# Fitting a nanobody to a polyketide cyclase/dehydrase

A proline at the end of a strand, just before a loop, was the landmark of this site on the polyketide cyclase/dehydrase from Leptonema illini. Hydrophobic and charged side chains lay along the strands beside it. Every structure and every effect on binding described here was computed, and none was measured.

Target sequence: MQLRFRTLIRGSIAEVWGAFEKIENLQRWQPALKSIRHIEGKPGQQGAISEVTYIEDGKEVVLRERIRYRQEGVAMDLEYTSPLVVSHIENRFLPAEGGTMWVVETDHRFRGLYWFLSLFMRSKIERRFREDLNRFKALVEKR

Starting nanobody: DVQLVESGGGLVQPGGSLRLSCAASESISGIQFLAWYRQGPGEQRELVAVINKNGRAAYADSVKGRFTISRDNAKNMVYLLMSNLRPEDTAVYYCNRVFGRPWGQGTQVTVSS

Structure prediction before any mutation:
């Protein structure tokens, strides 16, 4: 399942990137995020591994997050792994009129029977991403 | 898919200048983001410069103040003007859309005395 999102943020690339890489901000724009626990590598750097816990429909969902690629002020590529899914989330912070265009490409690969069920979940996943992206936009623009 | 063909690479001394060109097979006027990337030996491909359709540009920190990206929509061309070149700038340079595939052959830039 592949999804793409674009969000114009009224701020410089440096401001948007600075807010995006701050771990303290993650729960502010992702209300489903319960906790993050660092496991391995330098926190926030390429190769870092963390355990992330989300609350979905009242249930804990635990994922392993790996920073696959990081280019300061340009790109952050993340891999999320669980027994049910592998997700790749690729972020780019690009110049735009009046600010920064945050472009996000996602690829979600569900395993076994969950692959079949995922065909019916596209709209829910899209809506969740849009809501979170809009919260990040508001956070940077101080809404 | 638009085809993008890089050219203008070569051997240059440290402190020298070089202009890379990227010729598109189709109109680029509607393409939101066009970029130059580079890949050094044993390294991952990195974004060097990006330009939107309105001419706003951004650069990787390693090349700010030395490199200039431009686009000529009428000629379907993208350029990278590189100045004050350093050995660390040695790489194969690629032109593409952001998230674009496939990659072209690239053009080799070698900075050596």
């Amino acid at each position: 399942m592949q999804l793409r999102f674009r969000t114009l943020i009224r701020g410089s690339i440096a401001e948007v990137w600075g807010a995006f890489e701050k771990i303290e901000n993650l729960q502010r724009w992702q209300p489903a995020l319960k906790s993050i626990r660092h496991i391995e590598g330098k926190p926030g750097q390429q190769g870092a591994i963390s355990e992330v816990t989300y609350i979905e429909d009242g249930k804990e969902v635990v994922l392993r997050e790996r920073i696959r690629y990081r280019q300061e002020g340009v790109a952050m590529d993340l891999e999320y792994t669980s027994p049910l899914v592998v997700s790749h989330i690729e972020n780019r912070f690009l110049p735009a009129e009046g600010g920064t265009m945050w472009v996000v490409e996602t690829d979600h690969r569900f395993r076994g029977l969950y692959w079949f069920l995922s065909l019916f979940m596209r709209s829910k996943i899209e809506r969740r991403f849009r809501e979170d992206l809009n919260r990040f936009k508001a956070l940077v623009e101080k809404r | 898919d638009v085809q993008l063909v890089e050219s203008g690479g070569g051997l240059v001394q440290p402190g020298g200048s070089l202009r890379l060109s990227c010729a598109a097979s189709e109109s680029i006027s509607g393409i939101q983001f066009l970029a130059w990337y580079r890949q050094g030996p044993g390294e991952q491909r990195e974004l060097v410069a990006v330009i939107n359709k309105n001419g706003r540009a951004a650069y990787a920190d390693s090349v700010k103040g030395r490199f200039t990206i431009s686009r000529d929509n009428a000629k379907n061309m993208v350029y990278l003007l590189m100045s004050n070149l350093r050995p660390e700038d040695t790489a194969v340079y690629y032109c593409n859309r952001v998230f674009g595939r496939p990659w072209g052959q690239g053009t080799q830039v070698t900075v050596s005395s």

Numbering is sequential along each chain, with no antibody scheme applied. Each mutant was built on the working design, the best so far, and compared with it.

## CDR1 and CDR3 against the strands

With Phe33→Gln in the binder's CDR1 and Phe99→Trp in its CDR3, binding would probably be severely compromised. Phe33 had rested on the target's Leu94, Pro95 and Met101, and Phe99 on its Glu90, Arg92, Val103 and Glu105. The mutant could not be placed reliably, and either the polar amide or the larger ring might have been responsible.

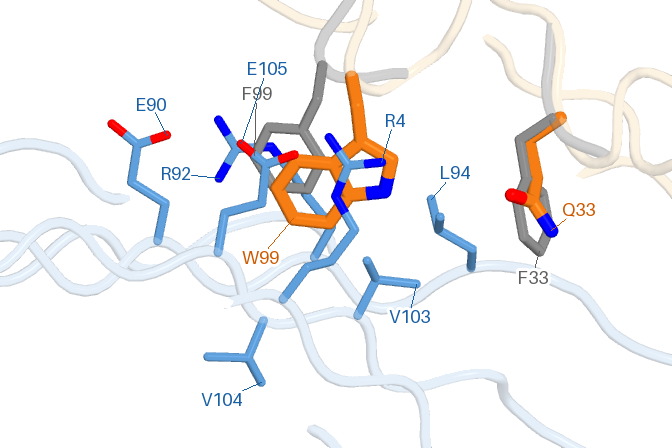
Phe33→Gln and Phe99→Trp overlaid on the earlier pose near target Glu90, Arg92, Leu94 and Val103, with old side chains gray, new ones orange and target residues blue. Each close-up shows one of several predicted models, with close polar atoms joined by dashes; the text counts only contacts that most of the models share.

One would expect Phe99→Tyr alone to bind much more weakly than the starting design. A single added hydroxyl left the complex without a dependable pose. Although charged target residues surrounded the ring, their side chains also contain nonpolar carbons, which perhaps suited plain phenylalanine better.

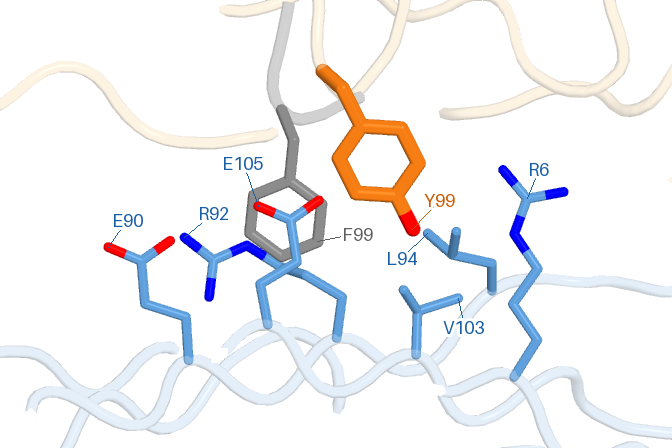
Phe99→Tyr beside target Glu90, Arg92, Val103 and Glu105.

Given Phe33→Leu and Val98→Ile, the binder was predicted to hold the target far less strongly. Val98, in CDR3, had lain against target Arg92 and Leu94. Both changes kept hydrophobic character, yet no convincing complex emerged, suggesting that shape mattered at one or both positions.

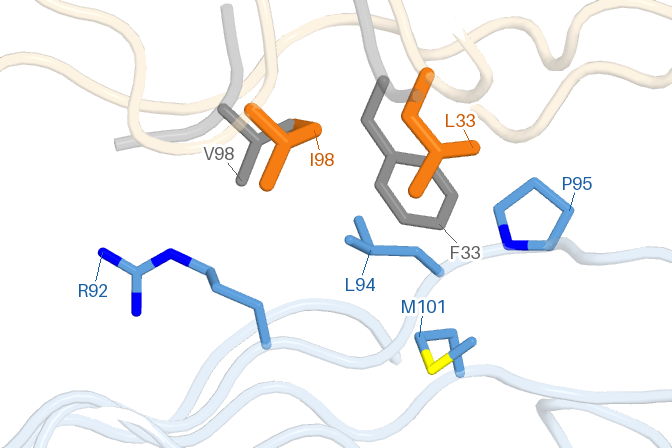
Phe33→Leu and Val98→Ile near target Arg92, Leu94, Pro95 and Met101.

I'd call Phe33→Ile with Asn54→Gln a heavy loss for predicted binding. Asn54, in CDR2, had only grazed target Glu97, so losing the well-packed ring at 33 was the likelier cause. The pose was uncertain, however, and the changes were not tested separately.

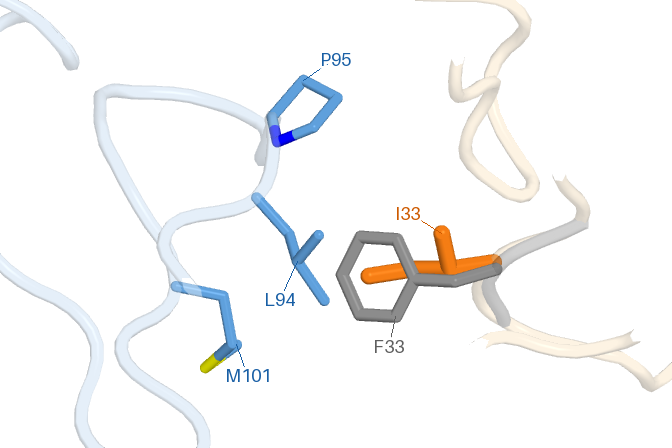
Phe33→Ile overlaid on the earlier pose beside target Leu94, Pro95 and Met101.

With Phe33→Tyr, binding would probably be greatly improved. The ring still covered target Leu94 and Pro95, and although the Met101 contact went, the side chain gained a hydrogen bond to the Pro95 backbone. Tyrosine apparently suited a hydrophobic patch with a backbone carbonyl at its edge. This mutant became the working design.

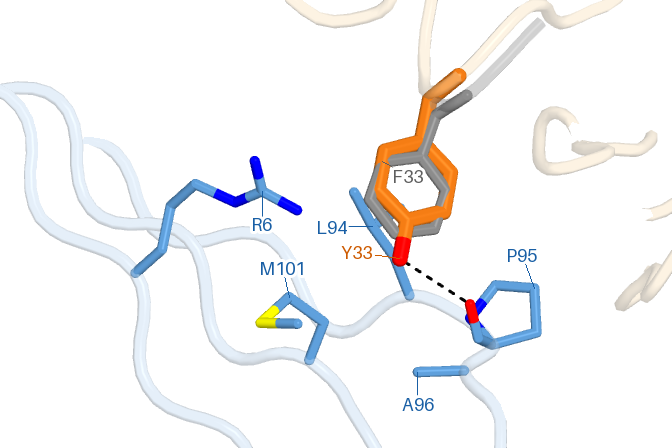
Phe33→Tyr with target Leu94, Pro95, Ala96 and Met101.

## The CDRs from Glu90 to the Glu97 loop

One would expect the mutant carrying Asn52→Asp and Phe99→His to bind far more weakly than the working design. Asn52, in CDR2, had hydrogen-bonded to target Glu97, which an aspartate could repel, while histidine offered a smaller, more polar ring at 99. With no trustworthy pose, both explanations remained conjecture.

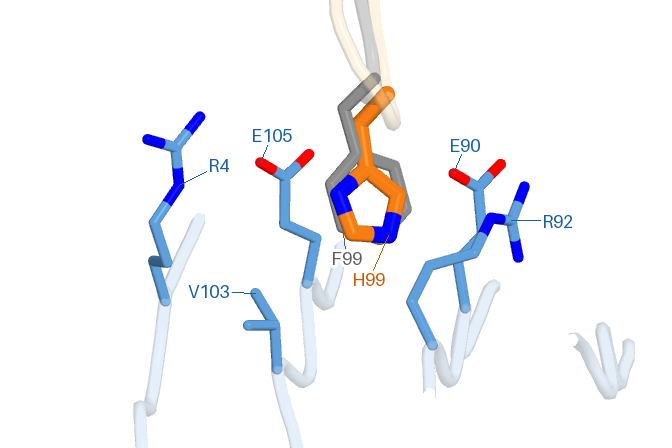
Phe99→His near target Glu90, Arg92, Val103 and Glu105.

Changed by Tyr33→Gln and Phe99→Met, the binder was predicted to attach much less strongly, and its placement became unclear. Glutamine can donate a hydrogen bond and methionine is hydrophobic, but neither has a flat ring to lay against the target. Their separate costs were unknown.

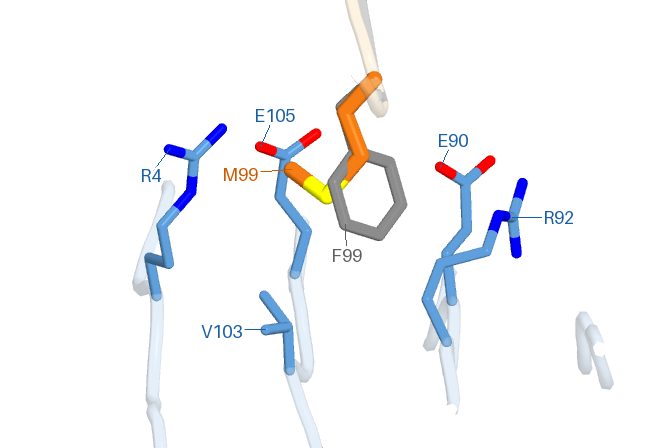
Phe99→Met overlaid on the earlier pose near target Glu90, Arg92, Val103 and Glu105.

I'd count Val98→Phe as a major setback for modelled binding. Valine had fitted against target Arg92 and Leu94, whereas the mutant found no reliable pose. There was plausibly too little room for a ring, in keeping with the earlier mutant containing isoleucine here.

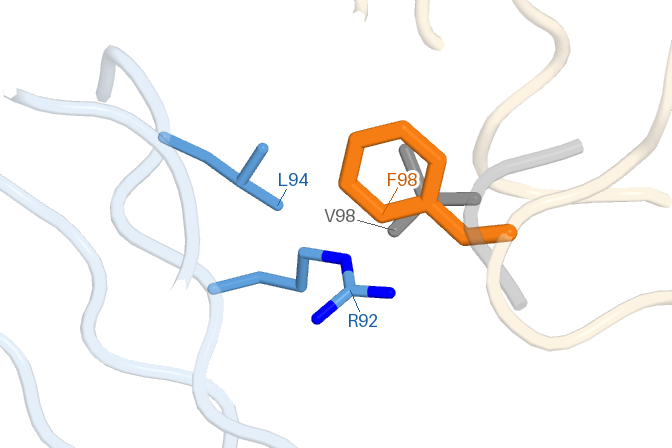
Val98→Phe beside target Arg92 and Leu94.

If Ala58→Pro and Val98→Tyr were made together, binding would probably suffer badly. Ala58, in CDR2, had touched target Pro95, and a proline in its place would constrain the binder's backbone. Another large ring at 98 could also explain the uncertain pose, so the change at 58 could not be judged alone.

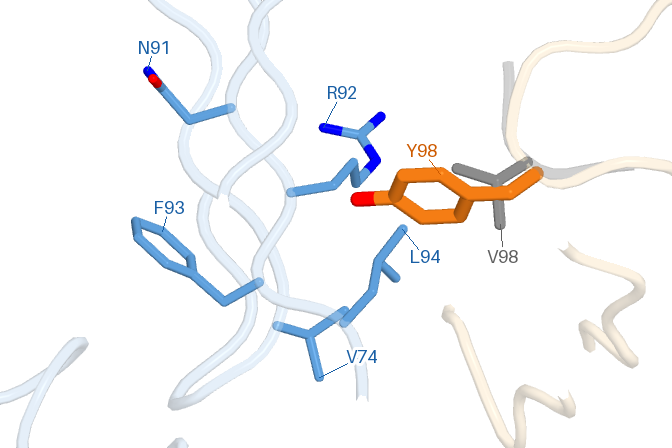
Val98→Tyr overlaid on the earlier pose near target Val74, Arg92 and Leu94.

One would expect Gln32→Glu with Ala58→Gly to bind more tightly than the working design. In CDR1, Glu32 only brushed target Arg6, as glutamine had, while Gly58 gave up most of alanine's contact with Pro95. The contacts did not explain the gain, though distant charge attraction or relief of crowding might have contributed. Both changes joined Tyr33 in the working design.

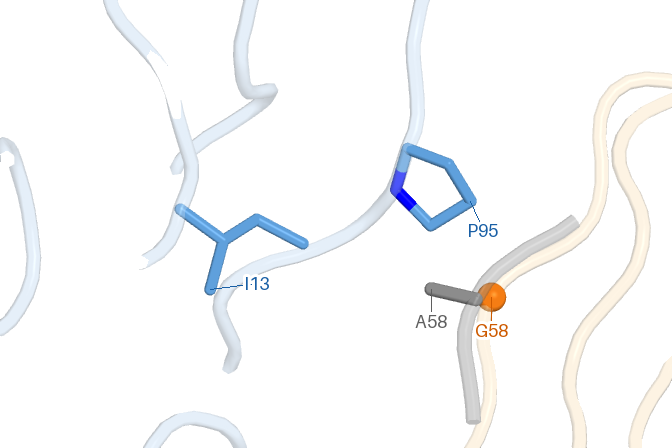
Ala58→Gly near target Ile13 and Pro95.

With Phe99→Pro, the binder was predicted to grip far less strongly and had no well-defined pose. Proline probably could not span the surface from target Glu90 and Arg92 to Val103 and Glu105, and it may also have distorted CDR3.

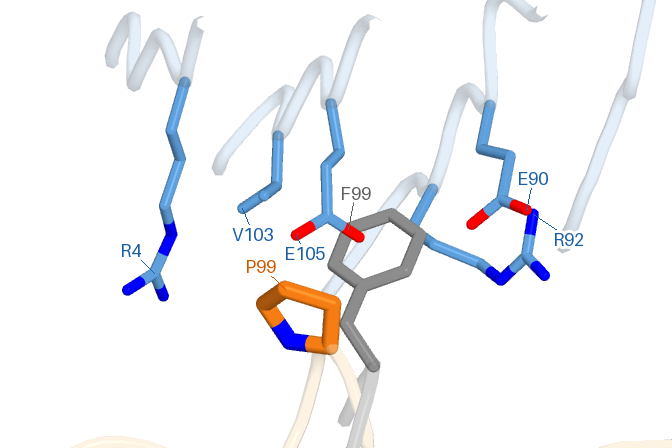
Phe99→Pro near target Glu90, Arg92, Val103 and Glu105.

## CDR1 and the target's Arg6

I'd rate Tyr33→Arg as very damaging to predicted binding. Packing on target Leu94 and Pro95 and the backbone hydrogen bond gave way to a positive charge near target Arg6, a likely source of repulsion. The binder shifted, and its framework lost contacts with target Gln46 and Tyr69. New hydrogen bonds, and a salt bridge from binder Arg101 to target Asp77, did not compensate.

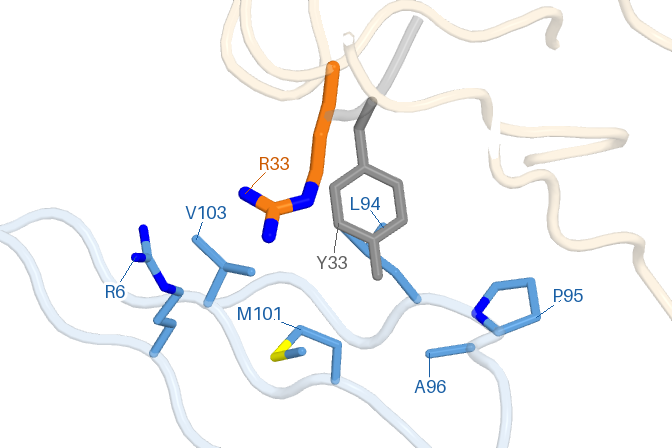
Tyr33→Arg with target Arg6, Leu94, Pro95 and Met101.

If Glu32→Asp were made, binding would probably be about the same. Aspartate formed a salt bridge with target Arg6, which glutamate had scarcely reached. An ion pair at the rim of an interface may only repay the cost of shedding water. The working design kept Glu32.

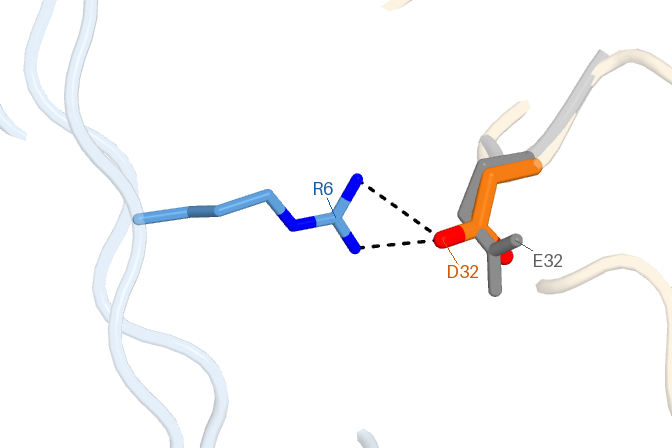
Glu32→Asp beside target Arg6.

## Position 99 and the surface around Pro95

One would expect Phe99→Tyr, now made in the current working design, to bind much more weakly. Here the ring retained phenylalanine's packing partners and added hydrogen bonds to the backbone of target Glu90 and Val103, while binder Asn54 gained one to target Glu97. These contacts did not account for the loss. As with the earlier tyrosine at 99, the hydroxyl may have been costly to accommodate.

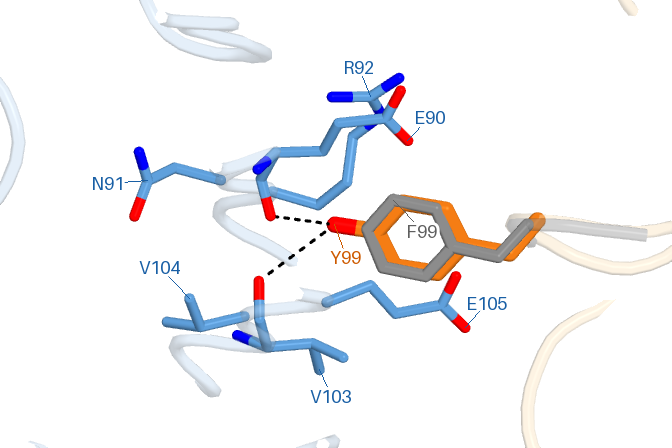
Phe99→Tyr among target Glu90, Arg92, Val103 and Glu105.

Carrying Gly58→Leu, the binder was predicted to bind less strongly. Leucine packed on target Ile13 and Pro95, and binder Asn54 gained a hydrogen bond to target Glu97, but binder Arg56 lost its packing on that glutamate. The added bulk may have disturbed how CDR2 sat, so Gly58 stayed.

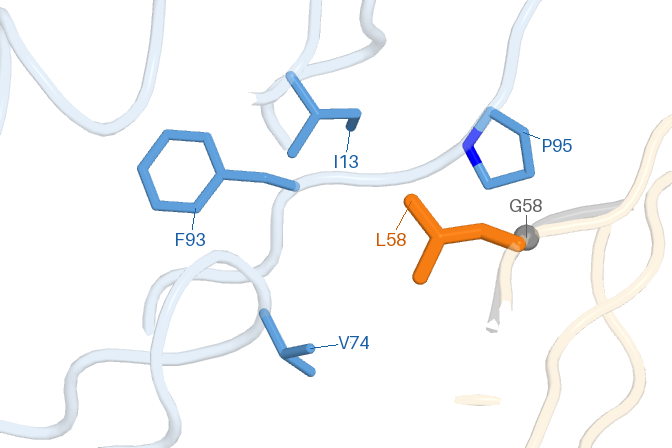
Gly58→Leu near target Ile13 and Pro95.

I'd call Tyr33→Phe with Arg56→Ile a loss for predicted binding. Phe33 touched target Leu94 and Met101 but lacked tyrosine's packing and hydrogen bond at Pro95. In CDR2, Ile56 kept arginine's packing on target Pro95, Ala96 and Glu97 without its salt bridge to Glu97. The earlier single change at 33 suggested that the missing hydroxyl mattered, leaving the cost at 56 unresolved.

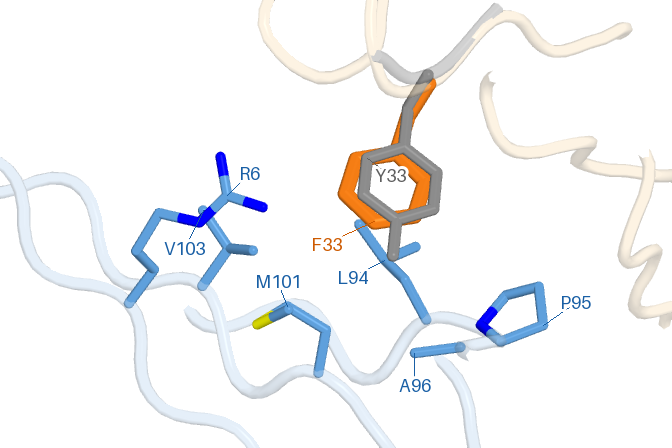
Tyr33→Phe with target Leu94, Pro95 and Met101.

## What the site asks of a binder

The best design carried Gln32→Glu, Phe33→Tyr and Ala58→Gly, and was predicted to bind far better than the start, with a confidently modelled interface.

Final nanobody: DVQLVESGGGLVQPGGSLRLSCAASESISGIEYLAWYRQGPGEQRELVAVINKNGRAGYADSVKGRFTISRDNAKNMVYLLMSNLRPEDTAVYYCNRVFGRPWGQGTQVTVSS

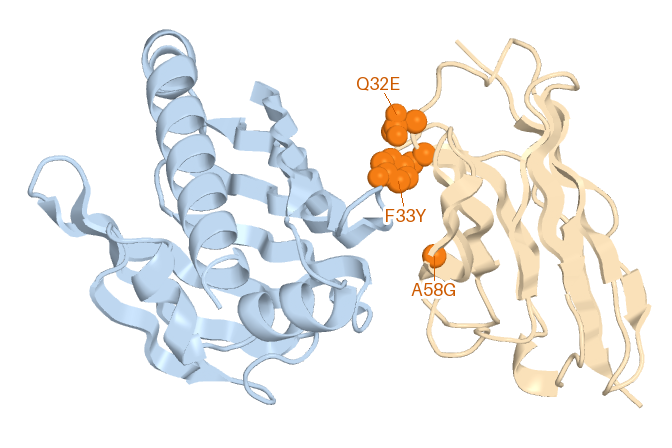
The whole final complex, with the target pale blue, the binder pale orange and side chains that differ from the start as orange spheres.

The predictions favored an interface carried by two aromatic binder residues: tyrosine at 33, covering target Leu94 and Pro95 and hydrogen-bonding to the backbone, and phenylalanine at 99, lying across target Glu90, Arg92, Val103 and Glu105. They also favored a compact valine at 98 and, as a pair, glutamate at 32 with glycine at 58. Aspartate served about as well at 32.

Binder Arg56 paired with target Glu97, Val50 packed on Leu94 and Pro95, and framework residues Gln44, Arg45 and Leu47 held the region around target Gln46, Tyr69, Gln71 and Val74. None of these binder residues was tested alone.

The predictions argued against a positive charge at 33 near target Arg6, bulk at 58 or 98, and every replacement tried at 99. Extra hydrogen bonds or salt bridges did not by themselves ensure better computed binding.